# Shaping an antibody against ribosome-binding factor A

How can an antibody cover a surface that is partly oily and partly charged? This site on bacterial ribosome-binding factor A mixes leucines and a phenylalanine with acidic and basic side chains. Burying hydrocarbon is generally favorable, while burying a polar group is costly unless it finds a partner.

The target sequence: MASIRCERVSTLLQKEIGEILLKGLRDPRIGFVTVTGVEVTKDMRSAKVFVSILGDALVKKETMEALHHARPYIQNQLGTRIRLRFMPILHFYLDESGERGARIESLIQKLHLETK

The starting antibody Fv: VH: QVQLVQSGAEVKKPGASVKVSCKASGYYFVRYGTSWVRQAPGQGIEWMGWIIDGIRMTNYAQKVQGRVTMTTDRSTSTAYMDLRSLRSDDTAVYYCARDELKYTNGNLDWYPMDVWGQGTTVTVSS VL: DVVMTQSPLSLPVTLGQPASISCRSSQSVVDSDGNTNLNWFQQRPGQSPRRLIYKVSNRDSGVPDRFSGSGSGTDFTLKISRVEAEDVGFYYCMQNNQIPWTFGGGTKVEIK

The predicted pose of the binder on its target:
């Protein structure tokens, strides 16, 4: 139960954080963001939140800064949506990994071709 | 208040160029697209292309490909449409319109042309 | 290119009576996510176009509820339940499923 719990919490956090970002925040710089993964520590004290951002380098930087400033609000919203004994402290990281690159390239192709 | 304000009417000779501006206000310009369309006298509406400032991407209708350049100035929240090698059949009212994009879970969804500029009349005559 | 065919081209209507405008696309405007990318615009005399409806049936803010959209696949309808004097003008359907984005030829709504 406890050791499998980290994987379940990571999956739950990814879903719930994604929904909070989808609903939108007051900071308009937070947009074009997808949560691509969450890694929770075994003691559940912190969580790494990986995000992909659609935009140029300056837009990615501004969006990451906005996410950092919105962290207390996002953590508060999580507290109303899920119950954990200790809510992990969130840390946001830009995901530019090759593992997730296929989703971004598919989106770029949709923008160029509009084949849908 | 969301608003698009376009530059004034232009009269041009065949072979010249025209550059129409579209100043956006009341929204975060970077996160939206801007479409350009035109309407010739007594005719319907023709889409020319879109530009998205935040991802630095454009897409042009093939009919105007090679003659059109769309740009943005992020510091002034202004979109531009430059149409070159003008012909008499380019005589039209040119509109800019805002395109909303929603990007969630790796998917892009368009909500096109929710706010329009007032139009810019371009007349091409010898 | 996706061709959008509207009918009728001209629609004289008595005030307070219903109006119905048809739009047919030459191919499906449904994307791979199941969204139907069909929109309706109104252009009053001397004005810029205004979006009325997006995604087939969703009214924009400030659009009266007498306007409704319906349809699926390639066949779409804009209905005005009770035409008012301010509804005079041109109505256009538009698809944004494929580049180039294309408009119908328009339907002129006029009183009587």
């Amino acid at each position: 139960m406890a050791s499998i719990r980290c994987e379940r919490v990571s999956t739950l956090l990814q879903k719930e954080i994604g929904e909070i970002l989808l609903k939108g925040l007051r900071d308009p710089r937070i947009g074009f963001v997808t949560v691509t993964g969450v890694e929770v520590t075994k003691d559940m004290r912190s969580a790494k939140v990986f995000v992909s951002i659609l935009g140029d380098a300056l837009v990615k930087k501004e969006t990451m800064e906005a996410l950092h400033h919105a962290r207390p609000y996002i953590q508060n919203q999580l507290g109303t949506r899920i119950r954990l004994r200790f809510m992990p402290i969130l840390h946001f990281y830009l995901d530019e990994s090759g593992e997730r690159g296929a989703r971004i390239e598919s989106l770029i192709q949709k923008l160029h071709l509009e084949t849908k | 208040q969301v608003q698009l304000v376009q530059s004034g009417a232009e009269v041009k000779k065949p072979g010249a160029s025209v550059k129409v501006s579209c100043k956006a206000s009341g929204y975060y310009f970077v996160r939206y697209g801007t479409s350009w369309v035109r309407q010739a006298p007594g005719q319907g509406i023709e889409w020319m292309g879109w530009i998205i400032d935040g991802i630095r991407m454009t897409n042009y209708a093939q009919k105007v490909q090679g003659r059109v350049t769309m740009t943005t100035d992020r510091s002034t929240s202004t979109a531009y449409m430059d149409l070159r090698s003008l012909r008499s059949d380019d005589t039209a009212v040119y509109y800019c319109a805002r395109d909303e994009l929603k990007y969630t879970n790796g998917n892009l969804d368009w909500y096109p042309m929710d706010v329009w500029g007032q139009g810019t009349t371009v007349t091409v005559s010898s | 290119d996706v061709v959008m065919t509207q009918s009728p081209l001209s629609l004289p209507v008595t005030l307070g009576q219903p109006a119905s405008i048809s739009c047919r696309s030459s191919q499906s405007v449904v994307d791979s996510d199941g969204n139907t990318n069909l929109n309706w615009f109104q252009q009053r005399p001397g004005q810029s176009p205004r979006r009325l409806i997006y995604k087939v049936s969703n009214r924009d803010s400030g659009v009266p509820d007498r306007f409704s959209g319906s349809g699926s696949g390639t066949d779409f309808t804009l209905k005005i339940s009770r035409v008012e004097a301010e509804d005079v003008g041109f109505y256009y359907c538009m698809q944004n499923n494929q580049i180039p984005w294309t408009f119908g030829g328009g339907t002129k709504v006029e009183i009587k």

H: and L: mark the antibody's heavy and light chains, each numbered sequentially, and residues without a prefix belong to the target. Every structure and every effect on binding here is a computer prediction, not a measurement. Each round mutates the running best and is compared with it.

## H:Y103->W and H:T104->I

Would you keep H:Y103->W with H:T104->I, or drop them? Keep them; predicted binding improves, making this the running best.

In CDR-H3, the tyrosine lies against F32, L54 and L107, and the threonine against L22. The pose shifts, and tryptophan meets F32, S106, L107 and K110 while its backbone hydrogen-bonds with that of G31 and V33. Isoleucine spreads over G18, L21, L22, G31 and V33, and H:K102 gains backbone partners in L21 and L22. Fuller nonpolar coverage probably helps, though neither mutation can be credited alone.

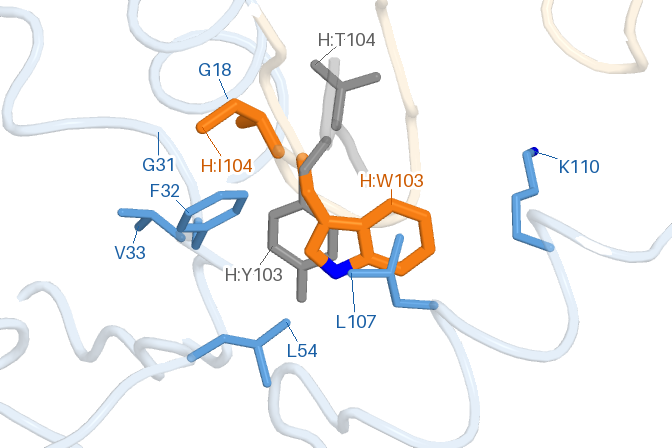
H:Y103->W and H:T104->I near G18, F32, V33 and L107, with old side chains gray, new ones orange and target residues blue. Only one of the repeated predictions is pictured each time, with dashes for its possible hydrogen bonds; some don't hold up in repeat predictions, and the text doesn't count them.

## H:I104->P

In which direction does H:I104->P push binding? Sharply downward, by prediction.

Of isoleucine's partners, proline retains only L22. The pose moves, and H:K102 loses its hydrogen bonds to L21 and L22. Proline's short, rigid ring probably cannot fill the same patch.

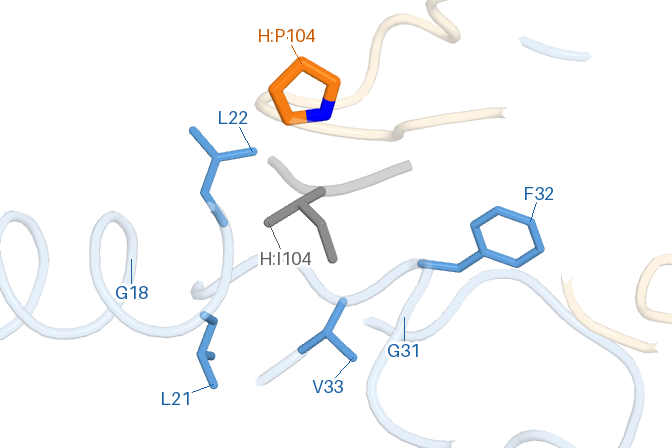
H:I104->P beside L21, L22 and V33.

## L:V30->I

How does L:V30->I alter the interaction? It leaves the computed interaction essentially unaltered, so the running best stands.

Neither side chain at this CDR-L1 position touches the target consistently, so the extra carbon apparently has nothing to cover.

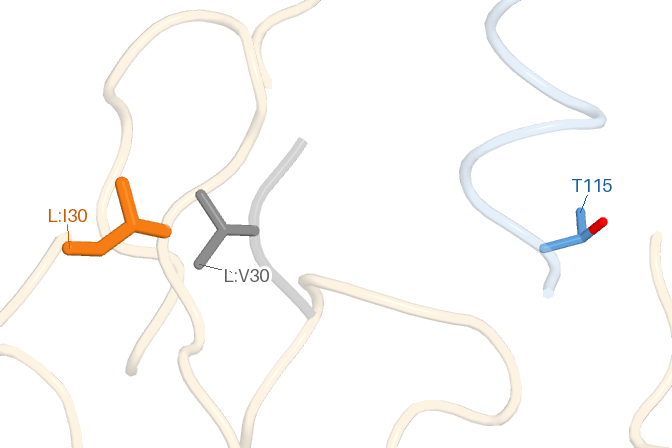
L:V30->I, with T115 drawn.

## H:R56->K and H:N105->S

Is this binder improved by H:R56->K with H:N105->S? It appears not; predicted binding hardly changes, and neither is kept.

In CDR-H2, lysine gives up arginine's salt bridge to D56. In CDR-H3, serine preserves asparagine's hydrogen bonds to the backbone of V33 and V35 and adds contact with T34. The bridge may be dispensable, or the two changes may offset each other.

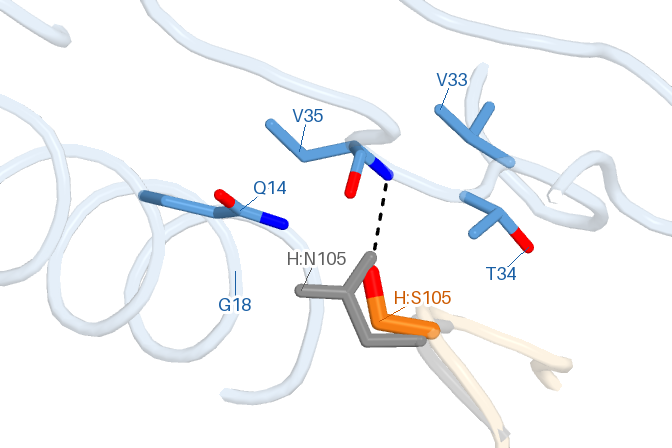
H:N105->S alongside V33, T34 and V35.

## H:R31->G and H:I104->P

Could H:R31->G with H:I104->P weaken the interaction? Yes, it is predicted to weaken it greatly.

Beforehand, the CDR-H1 arginine lies along P28, R29, G31 and F32, and the isoleucine covers the patch around L22. The variant yields no reliable bound arrangement, so its contacts are unknown. Proline is already damaging alone, which leaves glycine's share unclear.

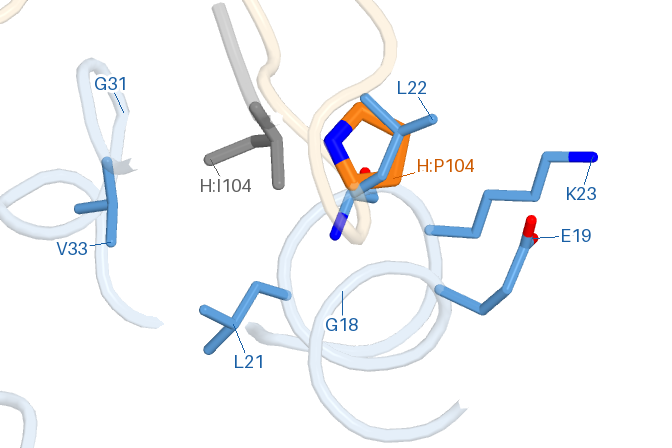
H:I104->P near L21, L22 and V33, with the variant laid onto the earlier pose.

## H:Y28->V

Would you keep the H:Y28->V variant or drop it? Drop it; modelled binding suffers badly.

This CDR-H1 tyrosine rests against P28, R29 and E62 and hydrogen-bonds to E62. Valine only grazes L25 in a shifted pose, and the framework salt bridge from H:R74 to D56 disappears. The ring's reach and its hydroxyl may help position the antibody.

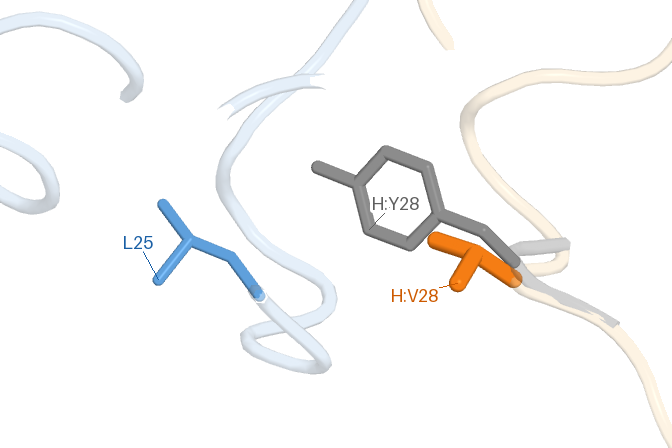
H:Y28->V near L25, with the old binder laid onto the new pose.

## H:I55->H

Which way does H:I55->H push binding? Steeply downward in the model.

The CDR-H2 isoleucine nestles among F32, L54 and the target's I104. Histidine keeps F32 and L54 and hydrogen-bonds to the L54 backbone, but loses I104, while H:M57 lets go of I108. A flat, polar ring seems a poor match for this greasy cluster.

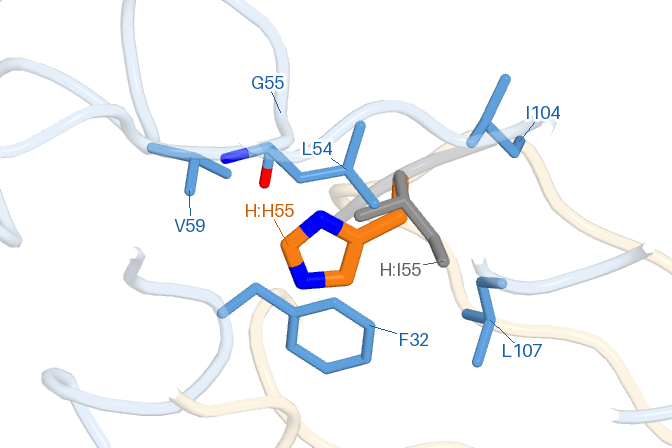
H:I55->H among target F32, L54 and I104.

## L:D33->Q

What does L:D33->Q do to the interaction? The predicted interaction is diminished.

The CDR-L1 aspartate forms a salt bridge with K110, whereas neutral glutamine finds no lasting partner. The pose shifts, and H:K102 loses its hydrogen bonds to L21 and L22, suggesting that the charge pair steadies more than its own corner.

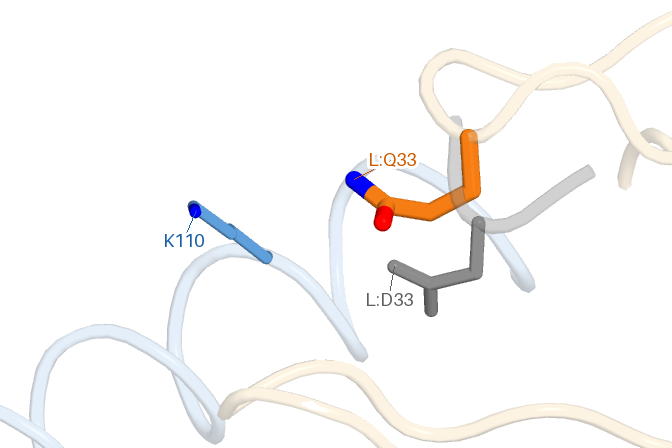
L:D33->Q near K110.

## H:R31->V

Is the binder improved by H:R31->V? It appears so; computed binding strengthens, and this becomes the running best.

Arginine hydrogen-bonds to the P28 backbone and stretches across P28, R29, G31 and F32. Valine touches just P28 and F32, and a few CDR-H3 contacts also lapse. The contacts alone do not explain the gain, though removing a positive charge beside R29 might help.

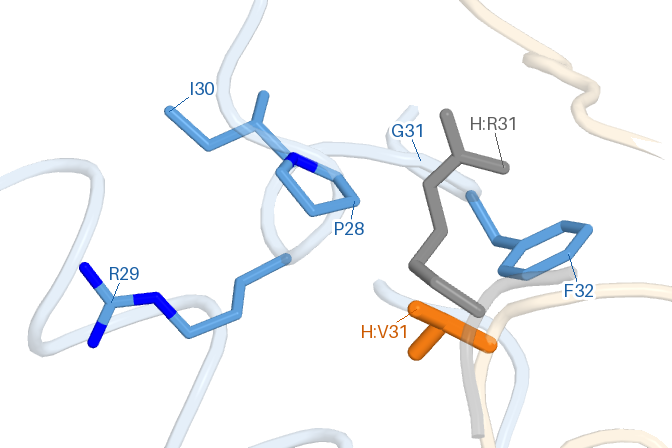
H:R31->V near P28, R29 and F32.

## H:I55->L

Could H:I55->L weaken the interaction? Yes, it likely weakens it severely, according to the prediction.

Both isomers contact F32 and L54. Elsewhere, H:M57 loses L107, H:K102 loses L22, and H:W103 trades S106 for L54. Moving the side chain's branch may disturb its neighbors, but the local contacts do not account for so large a drop.

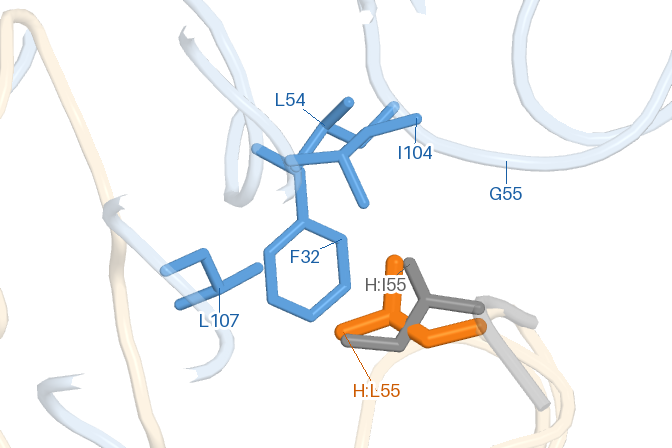
H:I55->L beside F32, L54 and L107.

## L:D33->W

Would you keep L:D33->W or drop it? Drop it; expected binding falls a long way.

Tryptophan lies against K110 but cannot reproduce aspartate's salt bridge, and H:Y32 loses P28 while H:M57 loses L107. Together with the glutamine result, this suggests that K110 prefers an opposite charge to mere contact.

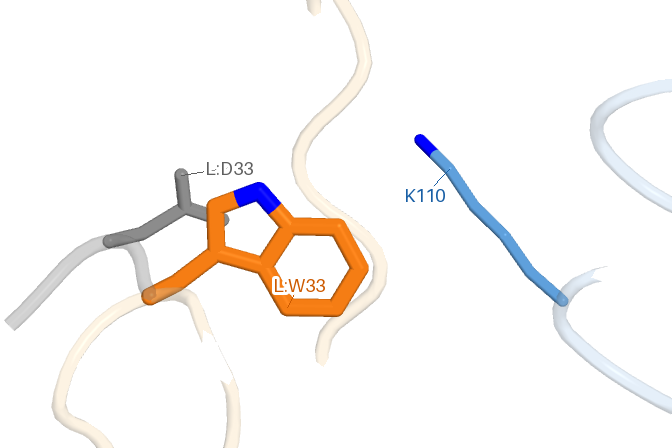
L:D33->W next to K110.

## H:V31->L and H:I104->T

In which direction do H:V31->L and H:I104->T push binding? Far downward, as modelled.

The pose shifts, and leucine exchanges valine's P28 and F32 contacts for R29, G31 and V59. Threonine merely brushes L22, where isoleucine also covers G18, L21 and V33. Uncovering that patch is a plausible cost, as with proline, but the two mutations cannot be separated here.

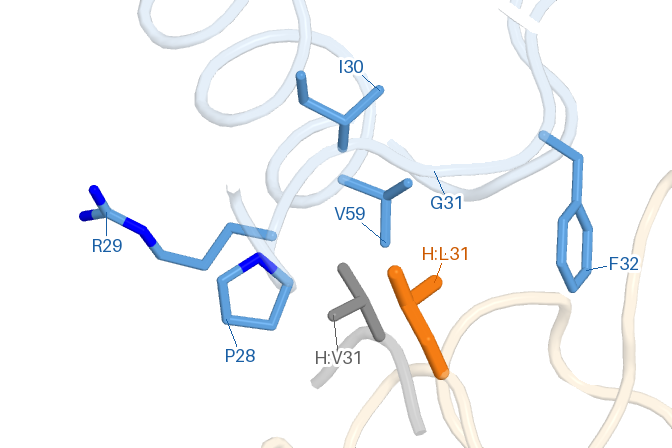
H:V31->L near P28, R29, F32 and V59.

## H:I55->M

How does H:I55->M alter the interaction? The computed interaction is greatly diminished.

Methionine touches F32 and L54, as isoleucine does, yet H:V31 and H:Y32 both lose P28, and H:M57 loses L107. Hydrophobicity alone seems insufficient here, and isoleucine's compact, less flexible shape may hold the surrounding loops in a better position.

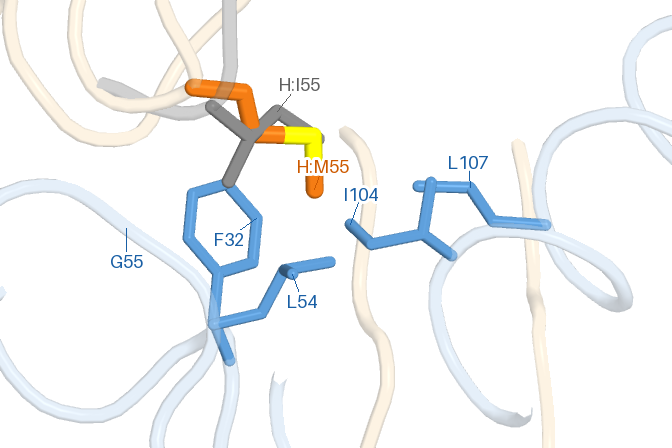
H:I55->M beside F32, L54 and L107.

## H:E100->W

Is this binder improved by H:E100->W? It appears so; predicted binding rises, and the variant takes over as the running best.

The CDR-H3 glutamate has no consistent target partner, while tryptophan reaches R26. H:K102 also regains its hydrogen bond to the L22 backbone, though H:N105 loses some contact with V35. Aromatic rings often sit well against arginine, so the gain plausibly comes from this added surface.

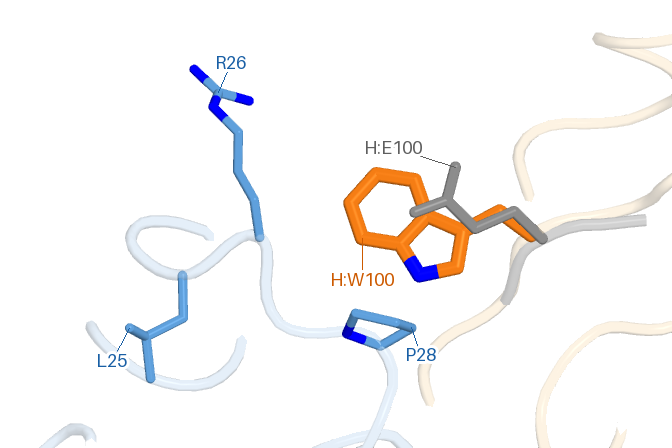
H:E100->W near L25, R26 and P28.

## H:I55->L and H:W110->R

Could H:I55->L with H:W110->R weaken the interaction? Unlikely; predicted binding stays similar, and the running best is retained.

Here leucine matches isoleucine's contacts with F32, L54 and the target's I104. In CDR-H3, tryptophan only skims L111, and arginine only skims K110 and E114. Leucine's earlier penalty does not recur, perhaps because of H:R110 or the now-present H:W100, so its cost seems to depend on context.

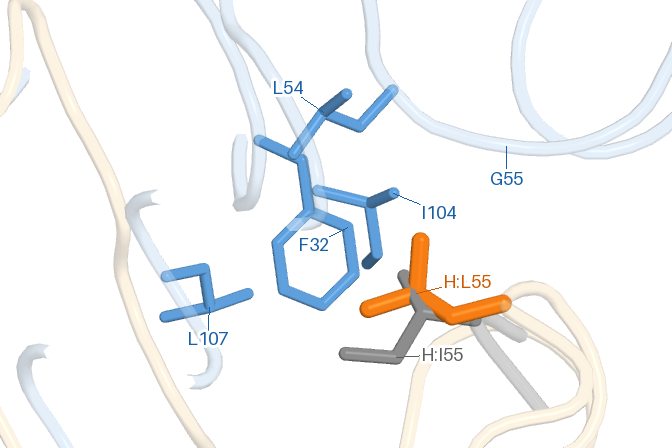
H:I55->L among target F32, L54 and I104.

## L:D60->A

Would you keep the L:D60->A variant or drop it? Either way; modelled binding barely moves, so the running best stays.

This CDR-L2 position makes no sustained target contact as aspartate or alanine, so removing its charge presumably costs the interface nothing.

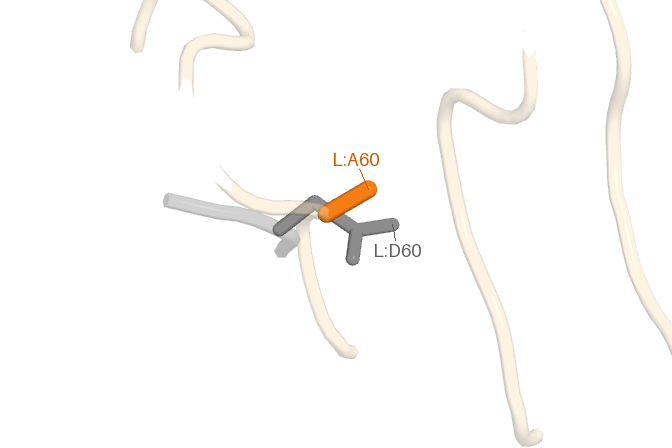
L:D60->A, with no target residue close enough to draw.

## What does this target want from a binder?

The best design overall carries H:R31->V, H:E100->W, H:Y103->W and H:T104->I. It is predicted to bind far better than the start, with a confidently modelled interface.

Its sequence: VH: QVQLVQSGAEVKKPGASVKVSCKASGYYFVVYGTSWVRQAPGQGIEWMGWIIDGIRMTNYAQKVQGRVTMTTDRSTSTAYMDLRSLRSDDTAVYYCARDWLKWINGNLDWYPMDVWGQGTTVTVSS VL: DVVMTQSPLSLPVTLGQPASISCRSSQSVVDSDGNTNLNWFQQRPGQSPRRLIYKVSNRDSGVPDRFSGSGSGTDFTLKISRVEAEDVGFYYCMQNNQIPWTFGGGTKVEIK

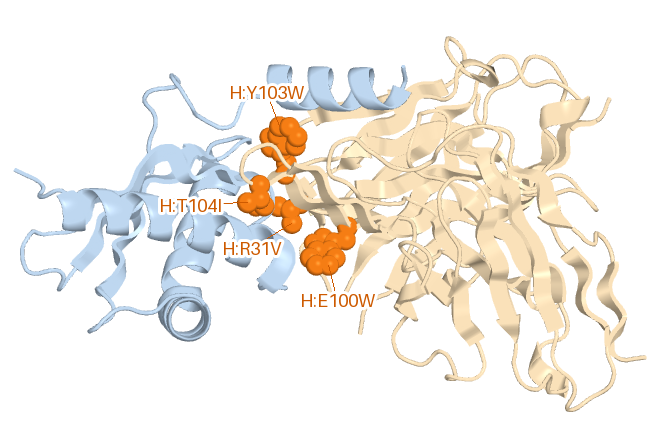
The final complex, with the target pale blue, the binder pale orange and side chains that differ from the start as orange spheres.

The predictions favor a hydrophobic CDR-H3 core, with a large aromatic at H:103 against F32 and L107, and isoleucine at H:104 over L21, L22 and V33. Hydrogen bonds from H:K102, H:W103 and H:N105 to the target's backbone accompany this core, and tryptophan at H:100 extends it to R26.

Around it, they favor tyrosine at H:28 by R29 and E62, a small nonpolar valine at H:31 on P28, isoleucine at H:55 against F32 and L54, and a negative charge at L:33 facing K110.

They argue against proline at H:104, valine at H:28 and neutral replacements at L:33. They also caution against treating hydrophobic residues as interchangeable at H:55, where leucine is tolerated in only one combination. Mutations away from the contact surface, at L:30 and L:60, offer no predicted gain.